# Mutating a minibinder against a HEPN domain protein

A phenylalanine on one helix marks this site on the HEPN domain-containing protein from Thermoprotei, with other hydrophobic residues nearby and a cluster of arginines to one side. The starting 64-residue minibinder met this surface with two helices. All structures and binding outcomes here came from computation, not experiment.

Target: MSGEYVVRLKRRALKFLETSEKSDDPDLSTFLAEQAIQLYVKGVYYEIVGEKIRGHGIRSLLGSLSRELERNGIKHDELDRFVRERRDLLVDLEEAYTESRYGEGDYTEDKSRVFISLAKETIELLKEVERNAMD

Starting binder: DNEELEKSIKFLIKVLLLVIKLYVDDFDDDGSPFSPFSDEFKNFVPIVKFLLSMIKKKLEKINQ

Each step mutated the best design so far, called the parent. Mutations carried forward only when a variant became the new parent.

## Step 1: L18V and S53A

Binder Leu18 rested against target Lys15, while Ser53 had no steady partner. The calculation favored the pair, making this the parent. Val18 kept the contact, Ala53 added none, and binder Asn43 gained a hydrogen bond to target Gln35, so any benefit may have been indirect.

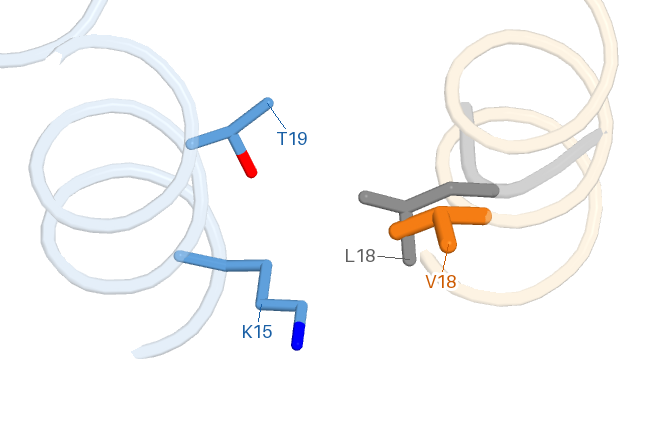
L18V near target Lys15 and Thr19, with the old side chain gray, the new one orange and target residues blue. Throughout, dashed lines are the polar contacts of just the one model drawn; a bond that most other predictions lack is treated as absent in the text.

## Step 2: L22M, P46H and M54F

Binder Leu22 touched target Arg12 and Lys15, Pro46 had no steady contact, and Met54 met target Leu28. The variant was predicted to bind more tightly and became the parent. Met22 also reached target Phe16. His46 packed against target Phe31, Tyr97 and Tyr102, hydrogen bonding to Tyr102 and the Tyr97 backbone, while Phe54 covered target Asp27, Leu28 and Gly103. Broader packing probably helped, though no single mutation can take the credit.

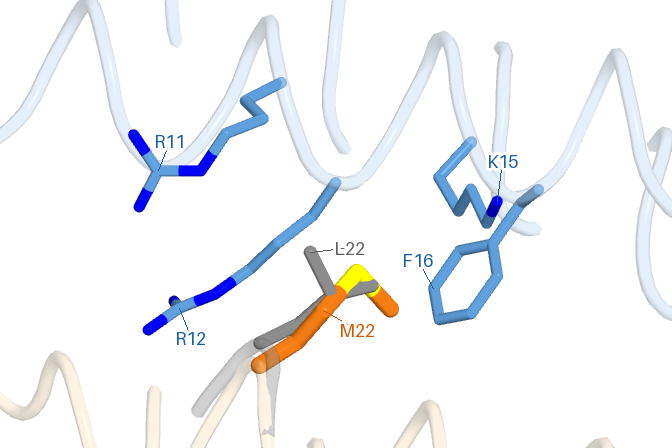
L22M beside target Arg11, Arg12, Lys15 and Phe16.

## Step 3: E40W, F50Y and F54H

Binder Glu40 formed salt bridges with target Arg8 and Arg12, Phe50 lay against target Phe31, Arg101 and Tyr102, and Phe54 covered target Leu28. Predicted binding was about the same, so the parent stayed. Trp40 only grazed Arg12, but Tyr50 retained Phe31 and hydrogen bonded to the target's Asp27 backbone, and His54 bonded to target Asp25. These gains may have offset the lost bridges.

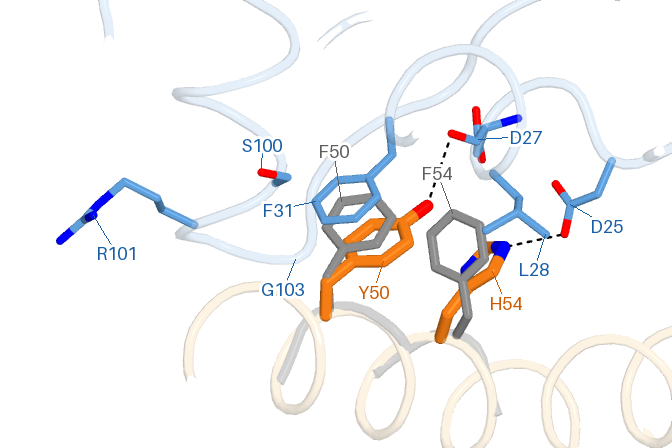
F50Y and F54H near target Asp25, Asp27, Leu28 and Phe31.

## Step 4: Y23R, F27L and D28N

Binder Tyr23 leaned on target Arg12, Asp28 paired with target Arg8, and Phe27 brushed both arginines. This variant was expected to be a weaker binder. None of the replacements held a steady contact, although neighboring binder aspartates formed new salt bridges. Adding positive charge and removing negative charge probably suited this basic patch poorly.

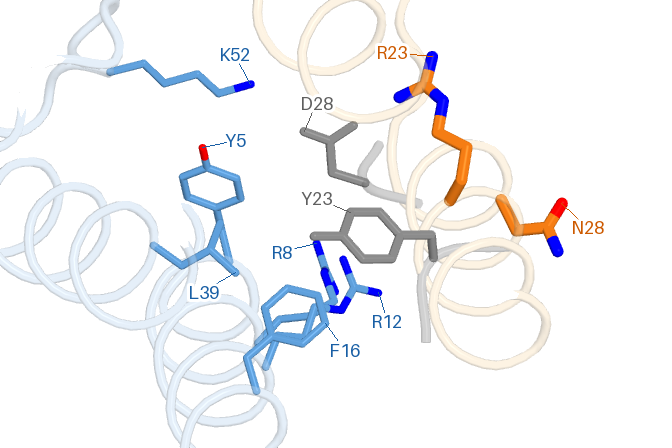
Y23R and D28N near target Arg8, Arg12 and Lys52.

## Step 5: Y23M, K49Y and A53E

Binder Tyr23 contacted target Arg12, while Lys49 and Ala53 touched target Tyr102. The calculation strongly disfavored the combination. No reliable bound arrangement emerged, so contacts cannot explain the result.

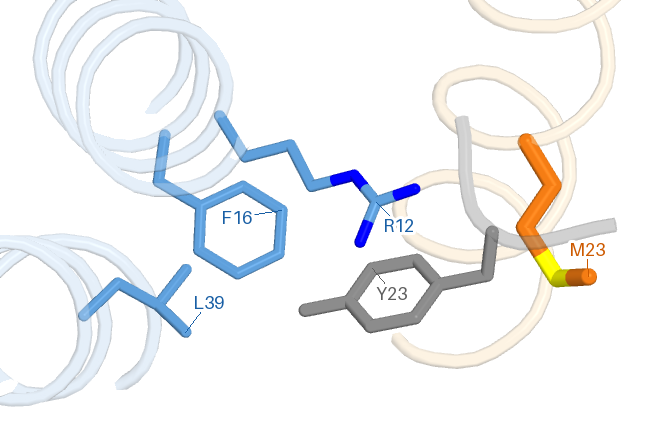
Y23M with target Arg12, Phe16 and Leu39.

## Step 6: D39F and F50D

Binder Asp39 formed a salt bridge with target Lys42, and Phe50 sat against target Phe31. Binding was predicted to be much weaker, and the binder could not be placed with confidence. A carboxylate is costly to bury where an aromatic ring sat, which may have compounded the lost bridge.

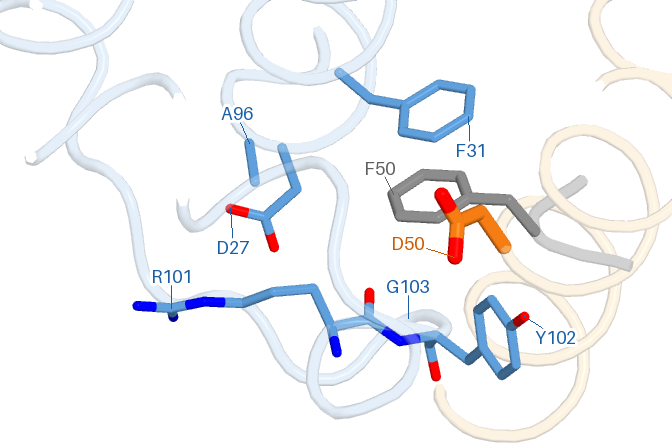
F50D laid onto the parent's pose near target Phe31, Arg101 and Tyr102.

## Step 7: D26W, H46M and F50I

Binder Asp26 paired with target Arg11, His46 hydrogen bonded to target Tyr97 and Tyr102, and Phe50 touched target Phe31. A far weaker binder was expected. Trp26 spread over target Tyr5, Arg8, Leu9 and Arg12, and both Met46 and Ile50 still reached Phe31. That packing apparently could not replace the lost salt bridge, hydrogen bonds and ring contacts.

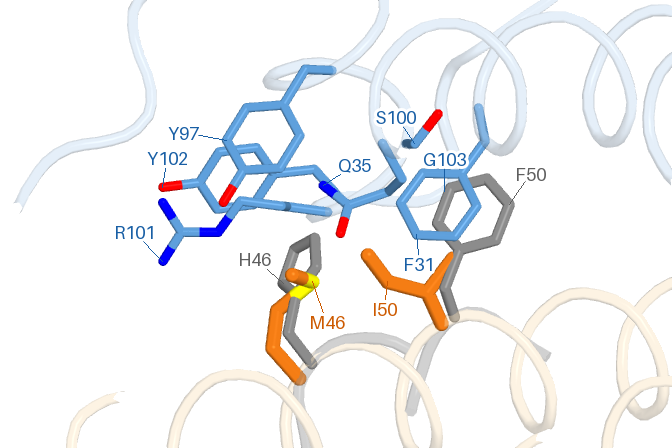
F50I and H46M around target Phe31, Tyr97 and Tyr102.

## Step 8: D26Q and K57R

Binder Asp26 bridged to target Arg11, and Lys57 hydrogen bonded to the target's Gly103 backbone. The pair was heavily disfavored by the calculation. Arg57 gained a salt bridge to target Glu104, while Gln26 hydrogen bonded to target Arg12 but lost Arg11. The missing negative charge is a plausible cause, though it was not isolated.

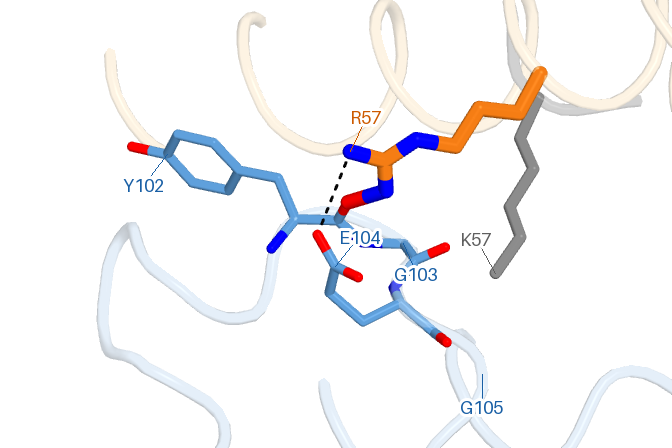
K57R beside target Tyr102, Gly103 and Glu104.

## Step 9: D39E and F50L

Binder Asp39 paired with target Lys42, and Phe50 contacted target Phe31 and Tyr102. The variant was predicted to bind far more weakly and gave no dependable pose. Since glutamate preserved the charge, losing the ring seems the likelier cause.

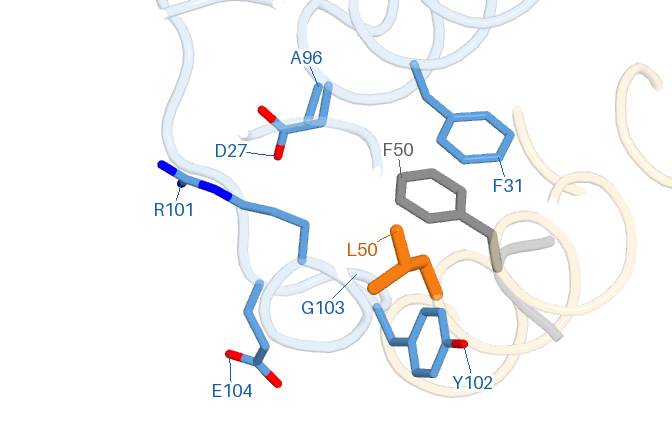
F50L overlaid on the parent's pose by target Phe31 and Tyr102.

## Step 10: D30Q and K49F

Asp30, in the binder's loop, had no steady partner, and Lys49 touched target Tyr102. The calculation showed no clear preference, and the parent remained. Gln30 reached target Arg8 and Phe49 skimmed target Arg101, suggesting that both positions were peripheral.

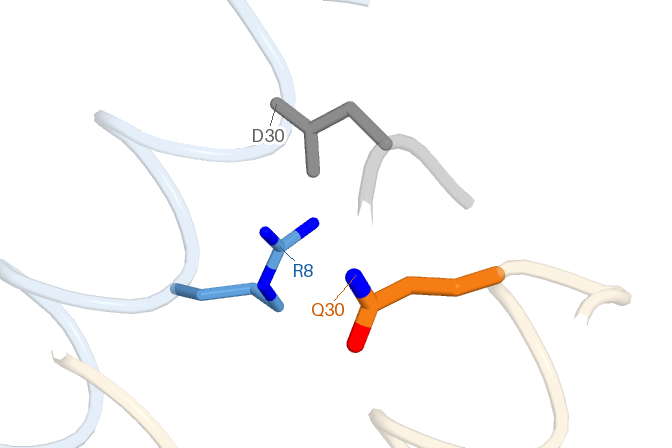
D30Q near target Arg8, with the parent laid onto the new pose.

## Step 11: F50L and K57L

Binder Phe50 rested on target Phe31, and Lys57 bonded to the target's Gly103 backbone. Much weaker binding was predicted, with no trustworthy complex to inspect. Leucine offers neither an aromatic face nor a side-chain hydrogen bond donor, so both losses could have mattered.

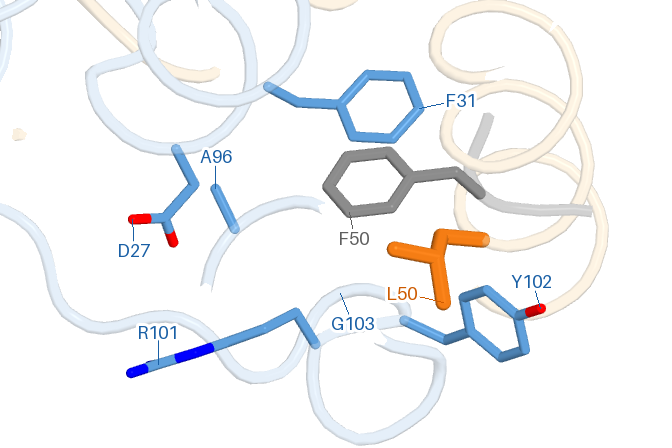
F50L placed on the parent's pose near target Phe31 and Gly103.

## Step 12: F11H, L12K and F50L

Binder Phe11 covered target Thr19, Ser23 and Leu28, Leu12 shared Leu28, and Phe50 met target Phe31. The calculation strongly disfavored this set and left its placement uncertain. Polar replacements beside Leu28 may have added to the cost of removing the Phe50 ring.

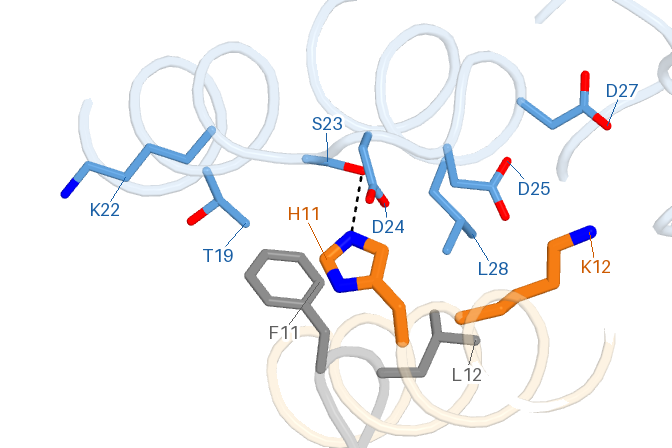
F11H and L12K near target Thr19, Ser23 and Leu28.

## Step 13: Y23Q and F54Y

Binder Tyr23 lay against target Arg12, and Phe54 against target Asp27, Leu28 and Gly103. The result was expected to be a much weaker binder, without a convincing pose. Position 54 had accepted a polar ring in step 3, which points toward losing Tyr23, although Tyr54's hydroxyl might also have fitted badly.

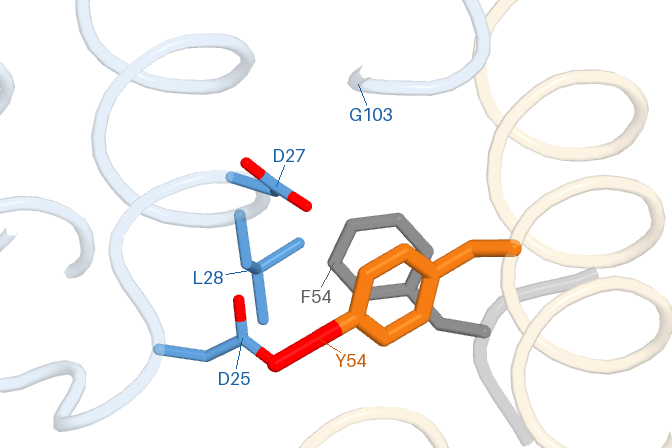
F54Y with target Asp25, Asp27, Leu28 and Gly103.

## Step 14: Y23N, D28A and H46F

Binder Tyr23 and Asp28 engaged target Arg12 and Arg8 respectively, while His46 bonded to target Tyr97 and Tyr102. Predicted binding weakened sharply, and the docking was unreliable. Phenylalanine cannot make histidine's hydrogen bonds, but the changes facing the arginines could equally have been responsible.

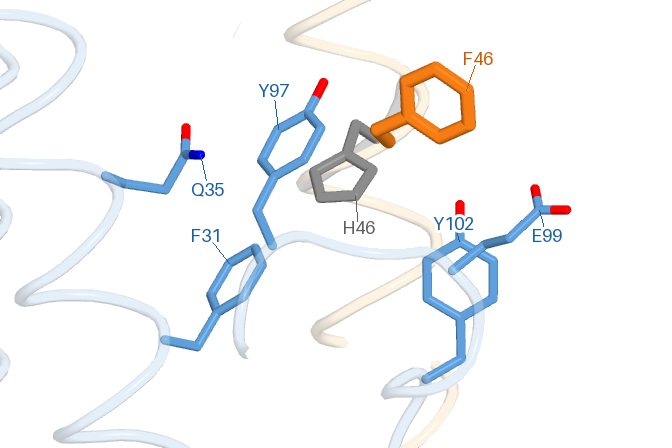
H46F laid onto the parent's pose by target Phe31, Tyr97 and Tyr102.

## Step 15: Y23Q and H46I

Binder Tyr23 touched target Arg12, and His46 nestled among target Phe31, Tyr97 and Tyr102. This pair was predicted to bind far more weakly. With no credible pose, the loss of two well-placed rings is only a tentative explanation.

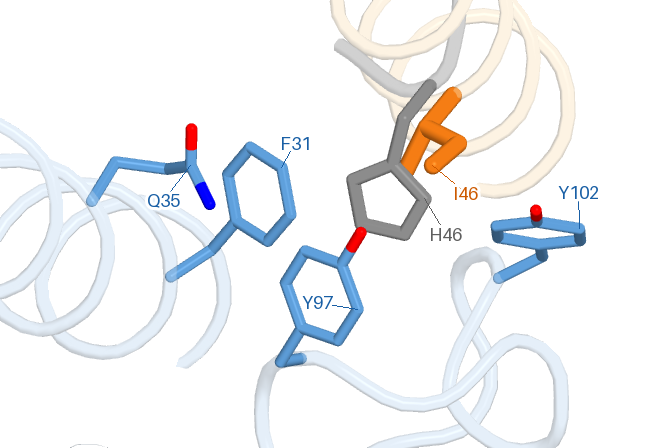
H46I overlaid on the parent's pose near target Phe31 and Tyr97.

## Step 16: K7R and P33A

Neither Lys7 in the binder's first helix nor Pro33 in its loop steadily touched the target. The calculation favored the variant, which became the parent. Both replacements also lacked steady contacts, while binder Asp26 gained a salt bridge to target Arg12 and Met22 lost its backbone hydrogen bond there. The loop may have settled differently, but the contacts give no direct explanation.

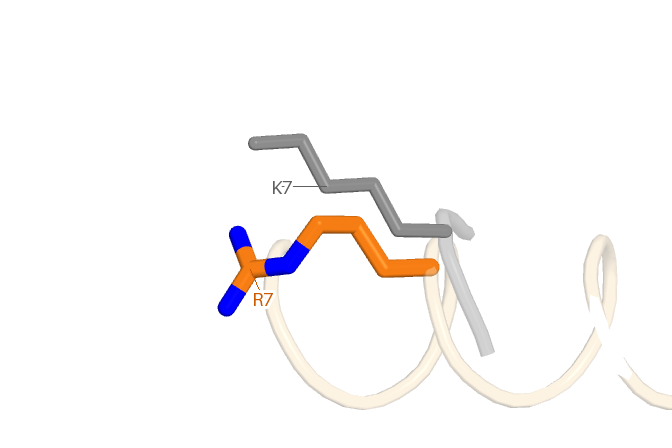
K7R, with no target residue close enough to draw.

## The final design and what this target wants

The step 16 design was the best overall, carrying K7R, L18V, L22M, P33A, P46H, S53A and M54F. It was predicted to bind far more tightly than the start, with a confidently modelled interface.

Final binder: DNEELERSIKFLIKVLLVVIKMYVDDFDDDGSAFSPFSDEFKNFVHIVKFLLAFIKKKLEKINQ

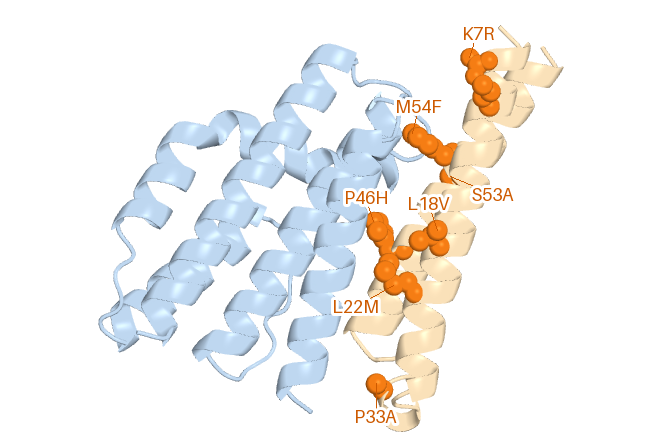
The final complex, with the target pale blue, the binder pale orange and mutated side chains as orange spheres.

The predictions favored rings around target Phe31: phenylalanine or perhaps tyrosine at binder position 50, and a histidine at 46 able to hydrogen bond to the target's Tyr97 backbone. Hydrophobic binder residues continued the interface, with Phe11, Leu12 and Phe54 on target Leu28, and Val19, Met22 and Ile47 on target Phe16. At target Arg8, Arg11 and Arg12, the favored design used binder Asp26 and Glu40 for salt bridges and Tyr23 for packing, though Glu40 was replaceable in one combination.

The calculations argued against nonaromatic residues at binder position 50 and against replacing Tyr23, Asp26 or His46. Every step combined mutations, so these preferences are inferred from recurring patterns.